Engineer: The surface our nanobody covers is a helix and the neighbouring strands of a bacterial aldoketomutase.

The target sequence is: MRIAHTMLRVKSMDESLDFYTNKLGLELRSHKELPGAEADLAFIRDPKSGHEIELTYNHDGRDYDLGDAFGHIAFYVESVDETFEEWRAKGVSFSLEPKTMKNGTRIAFAVDPTGYKIELIEAPEQA

The starting nanobody is: QVQLQESGGGLVQAGGSLRLSCAASGRTSSRYVMGWFRQAPGKEREFVAAVFWFTGITYYADSVKGRFTISRDNAKNTVFLQMNSLKPEDTAVYYCAGNVNFDVDTGSVYAKYWGKGTQVTVSS

Computed backbone of the complex, before any changes:
């Protein structure tokens, strides 16, 4: 058994695709309109791990209430500080600027176009 | 209903350039993802390029990456294909397409709406 994907409902497919591909550097694997469902799907792939995020856009243009139960999706990066400066220059919003936790881990939190939190964690490996 | 009209095809020498245009009309979701396909004599229609209408995000077939550029003008409801460094194997009828769907792993690519096509011939 292994995880196939995590699905996120998005309020704008174009904004979310720009965020996850052009800004974050993930790969667009597929896009399709679901017959009869009045929705579009896009699958975004992390080329390093093969893990995917499904973006689901409902055509009715609704807003979403994200609630307080869902936390975030996290990414390892080589440098949180360099990634923060790069992404901020591209217009990415952050809810937490780079911070070192008690255990020494360097983190930050970005916010995607729909409001989902994206954690950056400085990679534990050399290289 | 959606109507797609291509223009800009013709005869060009290898190494040359052409720019195709596709005027789209009608009100539908078909303008969400627009693209180009091509069909050489005796071959199946194949995907060339796609563009997301609002953000301009693009996707290309490997065979044309770096040589072709897809773009759009939202105000004129027009999609373009700039074809540079043309080769004889680019000879085909080029079709504008609307409501493009794709999966790069399976190679599945299809569209809901089609233009009539414009001939591109690249002589060696």
């Amino acid at each position: 058994m292994r995880i196939a994907h995590t699905m996120l409902r998005v309020k704008s497919m174009d904004e979310s695709l720009d965020f996850y591909t052009n800004k974050l550097g993930l790969e667009l694997r597929s896009h399709k309109e679901l017959p009869g469902a009045e929705a579009d799907l896009a699958f975004i792939r992390d080329p390093k791990s093969g893990h995917e995020i499904e973006l689901t856009y409902n055509h009715d243009g609704r807003d979403y209430d994200l609630g307080d139960a869902f936390g975030h999706i996290a990414f390892y990066v080589e440098s949180v500080d360099e990634t923060f400066e790069e992404w901020r220059a591209k217009g990415v919003s952050f809810s937490l600027e780079p911070k070192t936790m008690k255990n020494g881990t360097r983190i930050a939190f970005a916010v995607d176009p729909t409001g989902y939190k994206i954690e950056l964690i400085e990679a534990p490996e050399q290289a | 209903q959606v109507q797609l009209q291509e223009s800009g095809g013709g005869l060009v020498q290898a190494g040359g350039s052409l720019r195709l245009s596709c005027a789209a009309s009608g009100r539908t979701s078909s303008r969400y993802v627009m693209g180009w396909f091509r069909q050489a004599p005796g071959k199946e229609r194949e995907f060339v390029a796609a563009v997301f209408w609002f953000t301009g995000i693009t996707y290309y077939a490997d065979s044309v990456k770096g040589r072709f550029t897809i773009s759009r003008d939202n105000a004129k409801n027009t999609v373009f294909l700039q074809m540079n460094s043309l080769k004889p194997e680019d000879t085909a009828v080029y079709y504008c397409a609307g409501n493009v769907n794709f999966d790069v792993d399976t190679g599945s690519v299809y569209a809901k709406y089609w233009g009539k096509g414009t001939q591109v011939t690249v002589s060696s």

How do they meet?

Analyst: All the structures and outcomes here are computed, and none has been tested experimentally. Numbering runs sequentially along each chain, without an antibody scheme. The binder's CDR2 loop lies against the target helix around D14, L17 and D18. CDR3 follows the target strand from L28 to E33, and CDR1 sits by the target's M13, H31 and D40. Each candidate is compared with its parent, the best design so far.

Engineer: What does F102R do in CDR3?

Analyst: It is predicted to bind far worse. The binder's F102 rests against the target's L28, S30 and H31, pairing backbones with H31. With arginine, the model finds no reliable placement for the nanobody. A flexible, charged side chain probably substitutes poorly for a ring on this partly nonpolar patch.

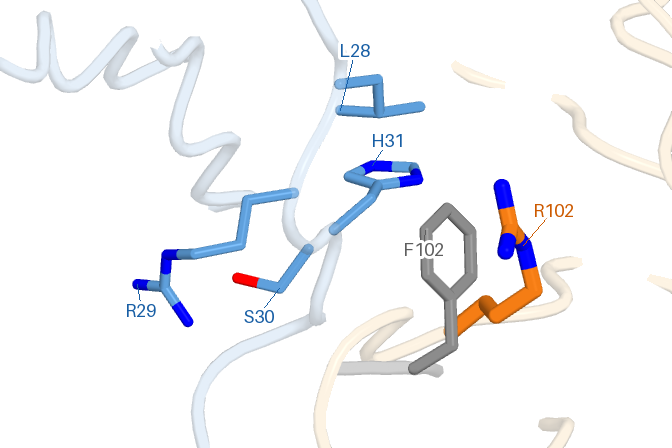
F102R beside target L28, S30 and H31, with the old side chain gray, the new one orange and target residues blue. Each close-up shows one of several predicted models, with close polar atoms joined by dashes; a bond that most other predictions lack is treated as absent in the text.

Engineer: And F52Q, in CDR2?

Analyst: That candidate is far less likely to bind, by the model. The parent's F52 contacts the target's L17, L28 and H31, while the glutamine version has no dependable bound structure. An amide is presumably a poor partner for leucines, which cannot satisfy its hydrogen bonds.

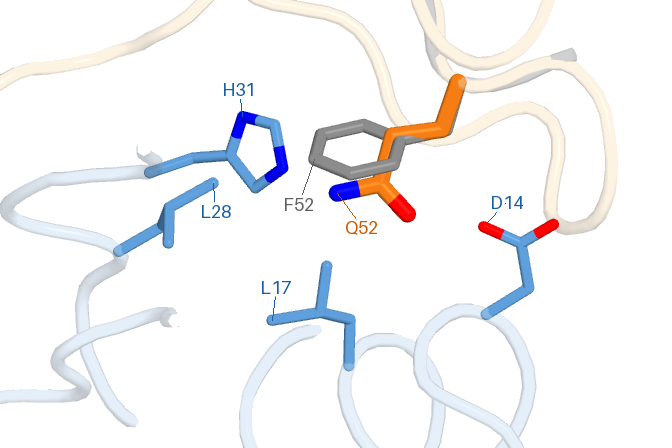
F52Q laid onto the parent's pose, near target L17, L28 and H31.

Engineer: How about F54N in the same loop?

Analyst: Predicted binding is about the same, so the parent stays. Phenylalanine lies against the target's D14, and asparagine keeps that contact while adding a hydrogen bond. Elsewhere, the binder's Y32 loses touch with target D40. Position 54 apparently does not require a ring.

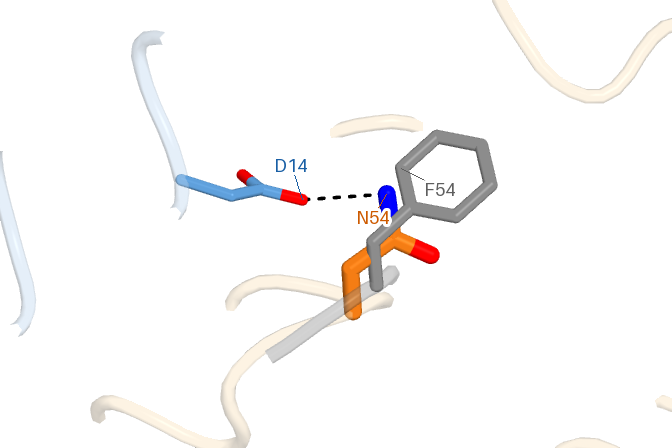
F54N next to target D14.

Engineer: What happens with I57Y?

Analyst: It is about as likely to bind, by the model, and is not kept. Isoleucine in this CDR2 position sits on the target's L17 and D18, whereas tyrosine only grazes its T21, N22 and L28. That suggests the isoleucine's packing contributes little.

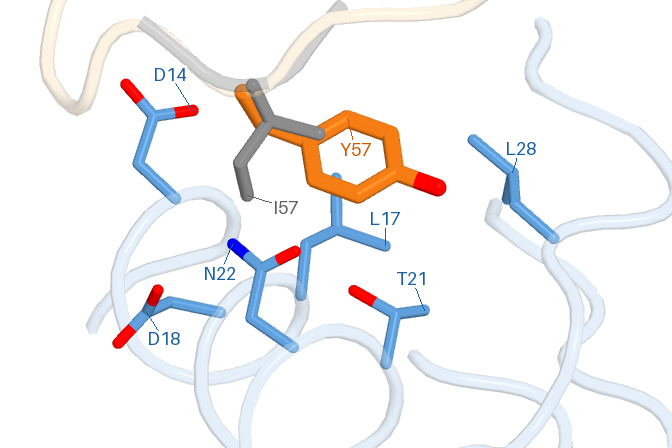
I57Y among target L17, D18, T21, N22 and L28.

Engineer: What about F52L+Y110I?

Analyst: The pair is predicted to bind better and becomes the parent. Leucine keeps contact with the target's L28 but gives up L17 and H31. Position 110, in CDR3, has no steady target contact before or after. The binder's T55 trades target D14 for L17, and F102 gains a backbone hydrogen bond to target S30, while Y32 and V100 lose their respective packing and hydrogen bond with target H31. A smaller hydrophobic residue may let the loops settle differently, but neither replacement can be credited alone.

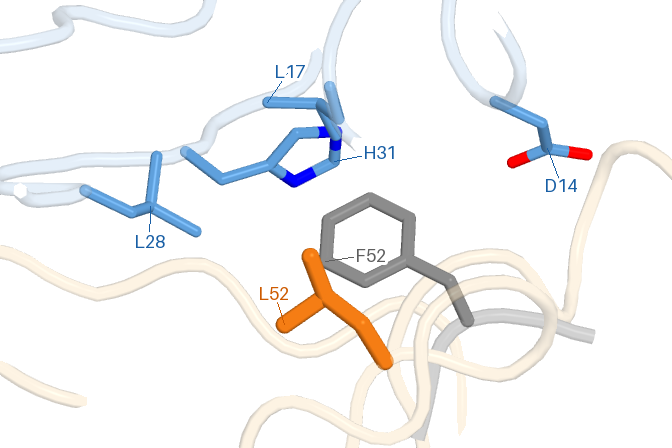
F52L with target L17, L28 and H31.

Engineer: From there, how does L52V+N101K fare?

Analyst: It is far less likely to bind, by the model. In the parent, L52 touches target L28, and N101 in CDR3 lies against target K32 while hydrogen-bonding to the backbone of E33. The candidate has no trustworthy pose. Valine may be too short, or lysine may be repelled by K32, and the effects cannot be separated.

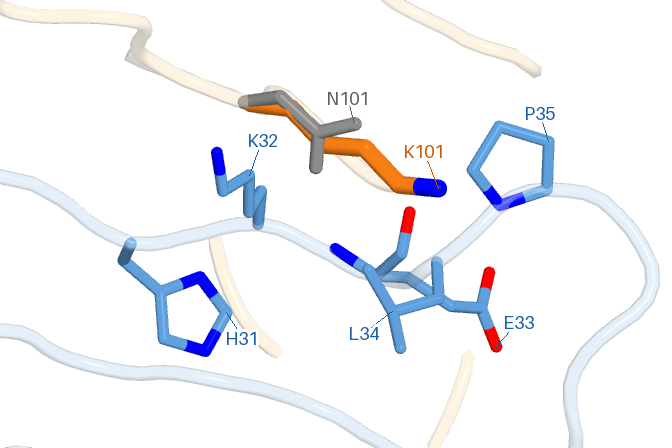
N101K laid onto the parent's pose, near target H31, K32 and E33.

Engineer: And T55S+N101G?

Analyst: Predicted binding is far worse. The binder's T55 contacts L17 and D18 on the target helix, with a backbone hydrogen bond to N22. Serine removes a methyl group there, glycine removes the whole side chain at 101, and no convincing complex emerges. Lost packing or a floppier CDR3 could be responsible.

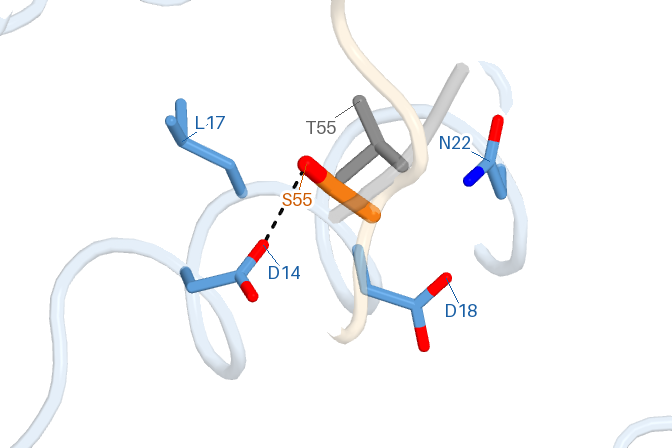
T55S beside target L17, D18 and N22.

Engineer: What does V100D do in CDR3?

Analyst: It makes the nanobody far less likely to bind, by the model. Valine only brushes the target's H31, so its contacts don't explain why the candidate cannot be placed reliably. The new charge might disturb the loop or repel the target's E33.

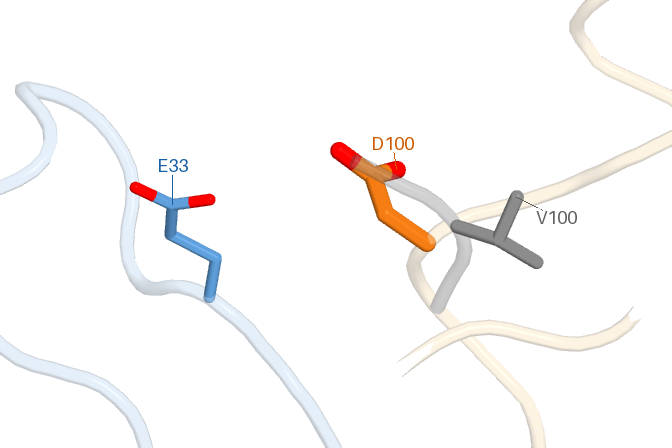
V100D near target E33.

Engineer: How does F102Y compare with the parent?

Analyst: It is predicted to bind far worse. Phenylalanine fits against the target's L28, S30 and H31, and adding just a hydroxyl leaves the binding mode uncertain. The site may have little tolerance for extra size or polarity.

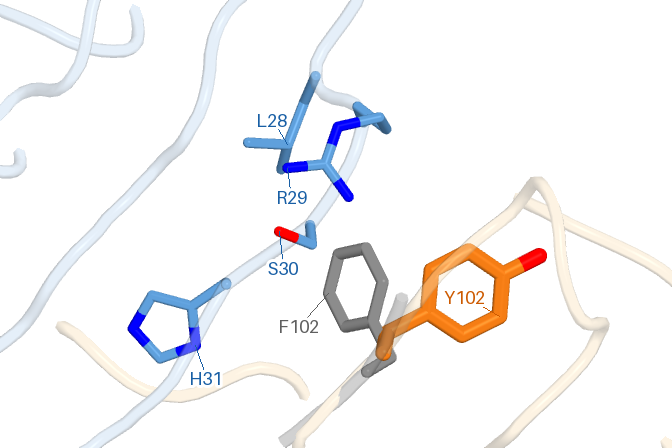
F102Y with target L28, S30 and H31.

Engineer: What about F54K+N101D?

Analyst: By the model, binding is far less likely. The parent's F54 touches target D14 and its N101 touches target K32, so each replacement puts an opposite charge near a charged partner. Yet no credible pose results. Charges that look complementary need not pair in a useful geometry, and either replacement could be at fault.

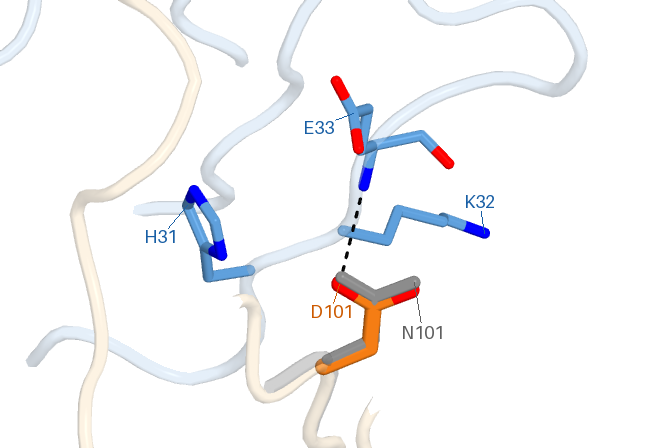
N101D beside target H31, K32 and E33.

Engineer: And L52K?

Analyst: This one is predicted to bind far worse. Leucine's contact with target L28 gives way to an unresolved interface. Taken with the glutamine result, this suggests that position 52 needs a nonpolar side chain.

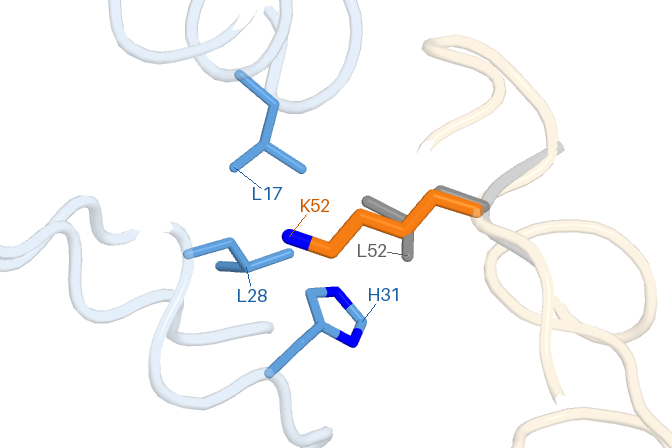
L52K laid onto the parent's pose, near target L17, L28 and H31.

Engineer: What comes of T55V?

Analyst: It is more likely to bind, by the model, and joins F52L+Y110I in the parent. Valine keeps threonine's contacts with the target's L17 and D18, although the backbone hydrogen bond to N22 goes. The shapes are nearly identical, with a methyl replacing a hydroxyl, so the gain plausibly comes from a more hydrophobic surface against L17.

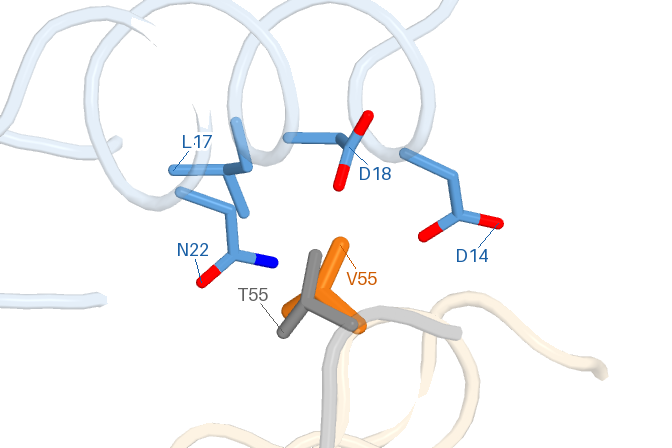
T55V beside target L17, D18 and N22.

Engineer: What does F102Y do on this parent?

Analyst: Again it is predicted to bind far worse. This time there is a pose to read: tyrosine keeps the backbone hydrogen bonds and the packing against target L28 and H31, but no longer packs against S30. The binder's I57 also loses target L28, and its D105 loses the salt bridge to target R29 while moving away from target E52. The hydroxyl seems to unsettle the fit beyond its own site.

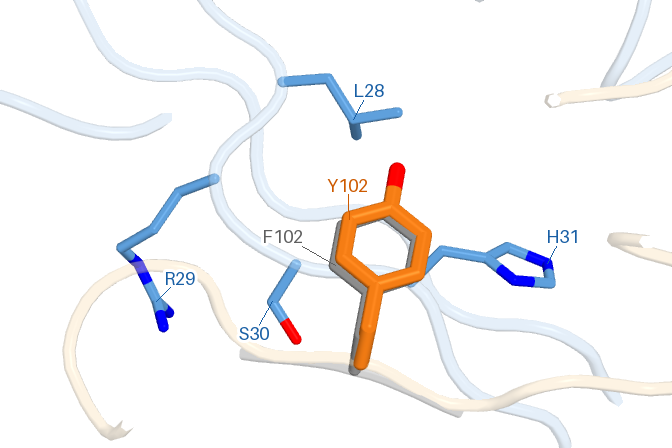
F102Y among target L28, R29, S30 and H31.

Engineer: How about N99Y+D105Y, both in CDR3?

Analyst: Together they are far less likely to bind, by the model. The binder's N99 hydrogen-bonds to target E33, which tyrosine hardly reaches. Its D105 forms salt bridges with the target's R29 and R45, whereas tyrosine touches both and hydrogen-bonds to R45 without supplying a charge. Those losses probably outweigh relief from the like charge of target E52 and a backbone hydrogen bond gained between binder V55 and target N22. Each replacement's share is unknown.

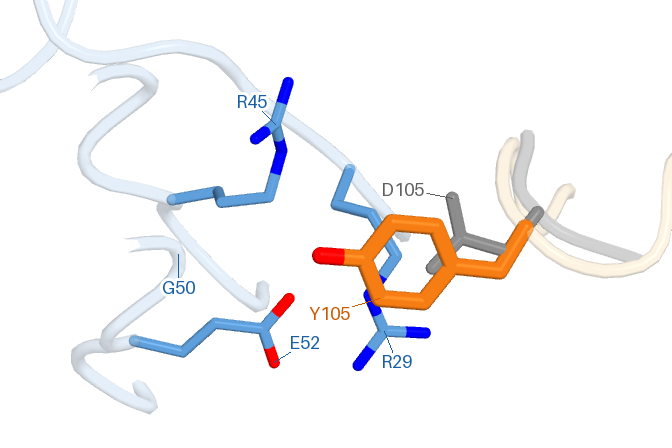
D105Y with target R29, R45 and E52.

Engineer: And N101D by itself?

Analyst: It is predicted to bind worse. Like asparagine, aspartate contacts target K32 and hydrogen-bonds to the E33 backbone. The differences lie elsewhere: binder K112 gains a salt bridge to target E33, while binder D105 loses its bridge to target R29 and its proximity to E52. The local contacts don't explain the decline, though the added charge may shift CDR3.

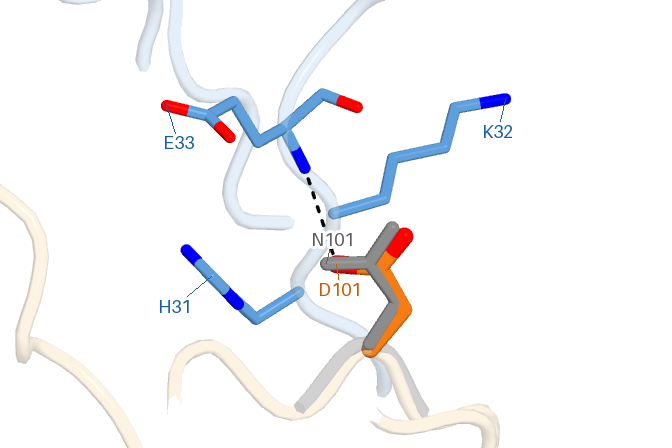
N101D near target H31, K32 and E33.

Engineer: What happens with F102N?

Analyst: Binding becomes far less likely, by the model. The ring covering the target's L28, S30 and H31 is gone, and the nanobody has no well-defined position. Asparagine is probably too small and polar to stand in for it.

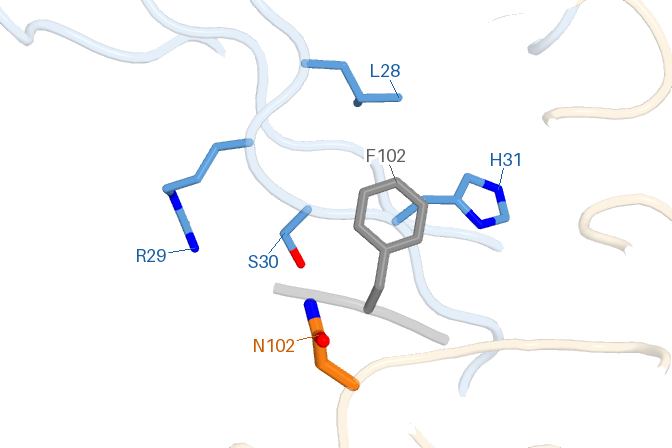
F102N laid onto the parent's pose, beside target L28, S30 and H31.

Engineer: What about Y32R, in CDR1?

Analyst: It is predicted to bind far better and is kept. In the parent, tyrosine only skims the target's E33. Arginine lies against target M13 and H31, hydrogen-bonds to H31, and forms salt bridges with D14 and D40. Its long chain and positive tip appear well suited to reaching those acids. CDR2 gains too: F54 contacts target D18, V55 makes a backbone hydrogen bond to target N22, and Y59 hydrogen-bonds to the backbone of target L28.

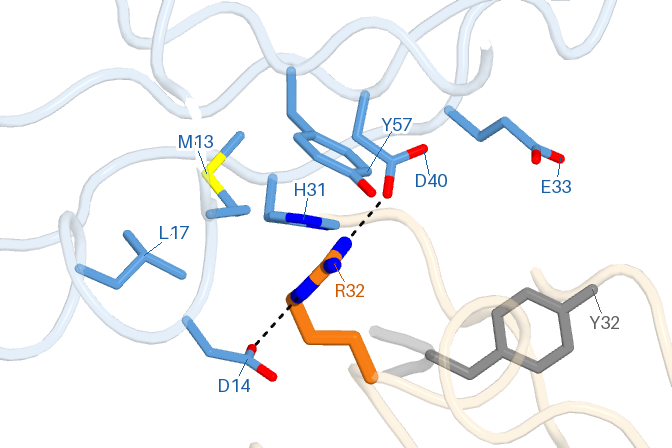
Y32R among target M13, D14, H31 and D40.

Engineer: Which design comes out best overall?

Analyst: The one carrying Y32R+F52L+T55V+Y110I. It is predicted to bind far better than the start, with a confidently modelled interface.

Its sequence is: QVQLQESGGGLVQAGGSLRLSCAASGRTSSRRVMGWFRQAPGKEREFVAAVLWFVGITYYADSVKGRFTISRDNAKNTVFLQMNSLKPEDTAVYYCAGNVNFDVDTGSVIAKYWGKGTQVTVSS

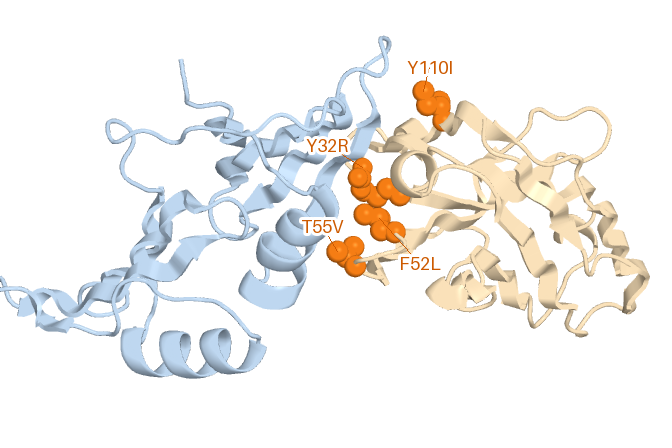
The whole final complex, with the target pale blue, the binder pale orange and the side chains that differ from the start as orange spheres.

Engineer: So what does this target want from a binder?

Analyst: The predictions favor a nonpolar centre flanked by well-placed charges. At the centre, they favor phenylalanine at binder position 102, over the target's L28, S30 and H31, with the CDR3 backbone paired to that strand. Beside it, they favor a hydrophobic residue such as leucine at 52, and valine at 55 against target L17. On one flank, arginine at 32 meets the target's D14 and D40. On the other, the binder retains D105 against target R29 and R45, although that aspartate and N99 are only ever replaced together. Asparagine remains the preferred residue at 101.

Binder positions 54 and 57 look more forgiving, accepting asparagine and tyrosine respectively. The predictions argue against arginine, asparagine or even tyrosine at 102, polar or charged side chains at 52, and aspartate at 100 or 101.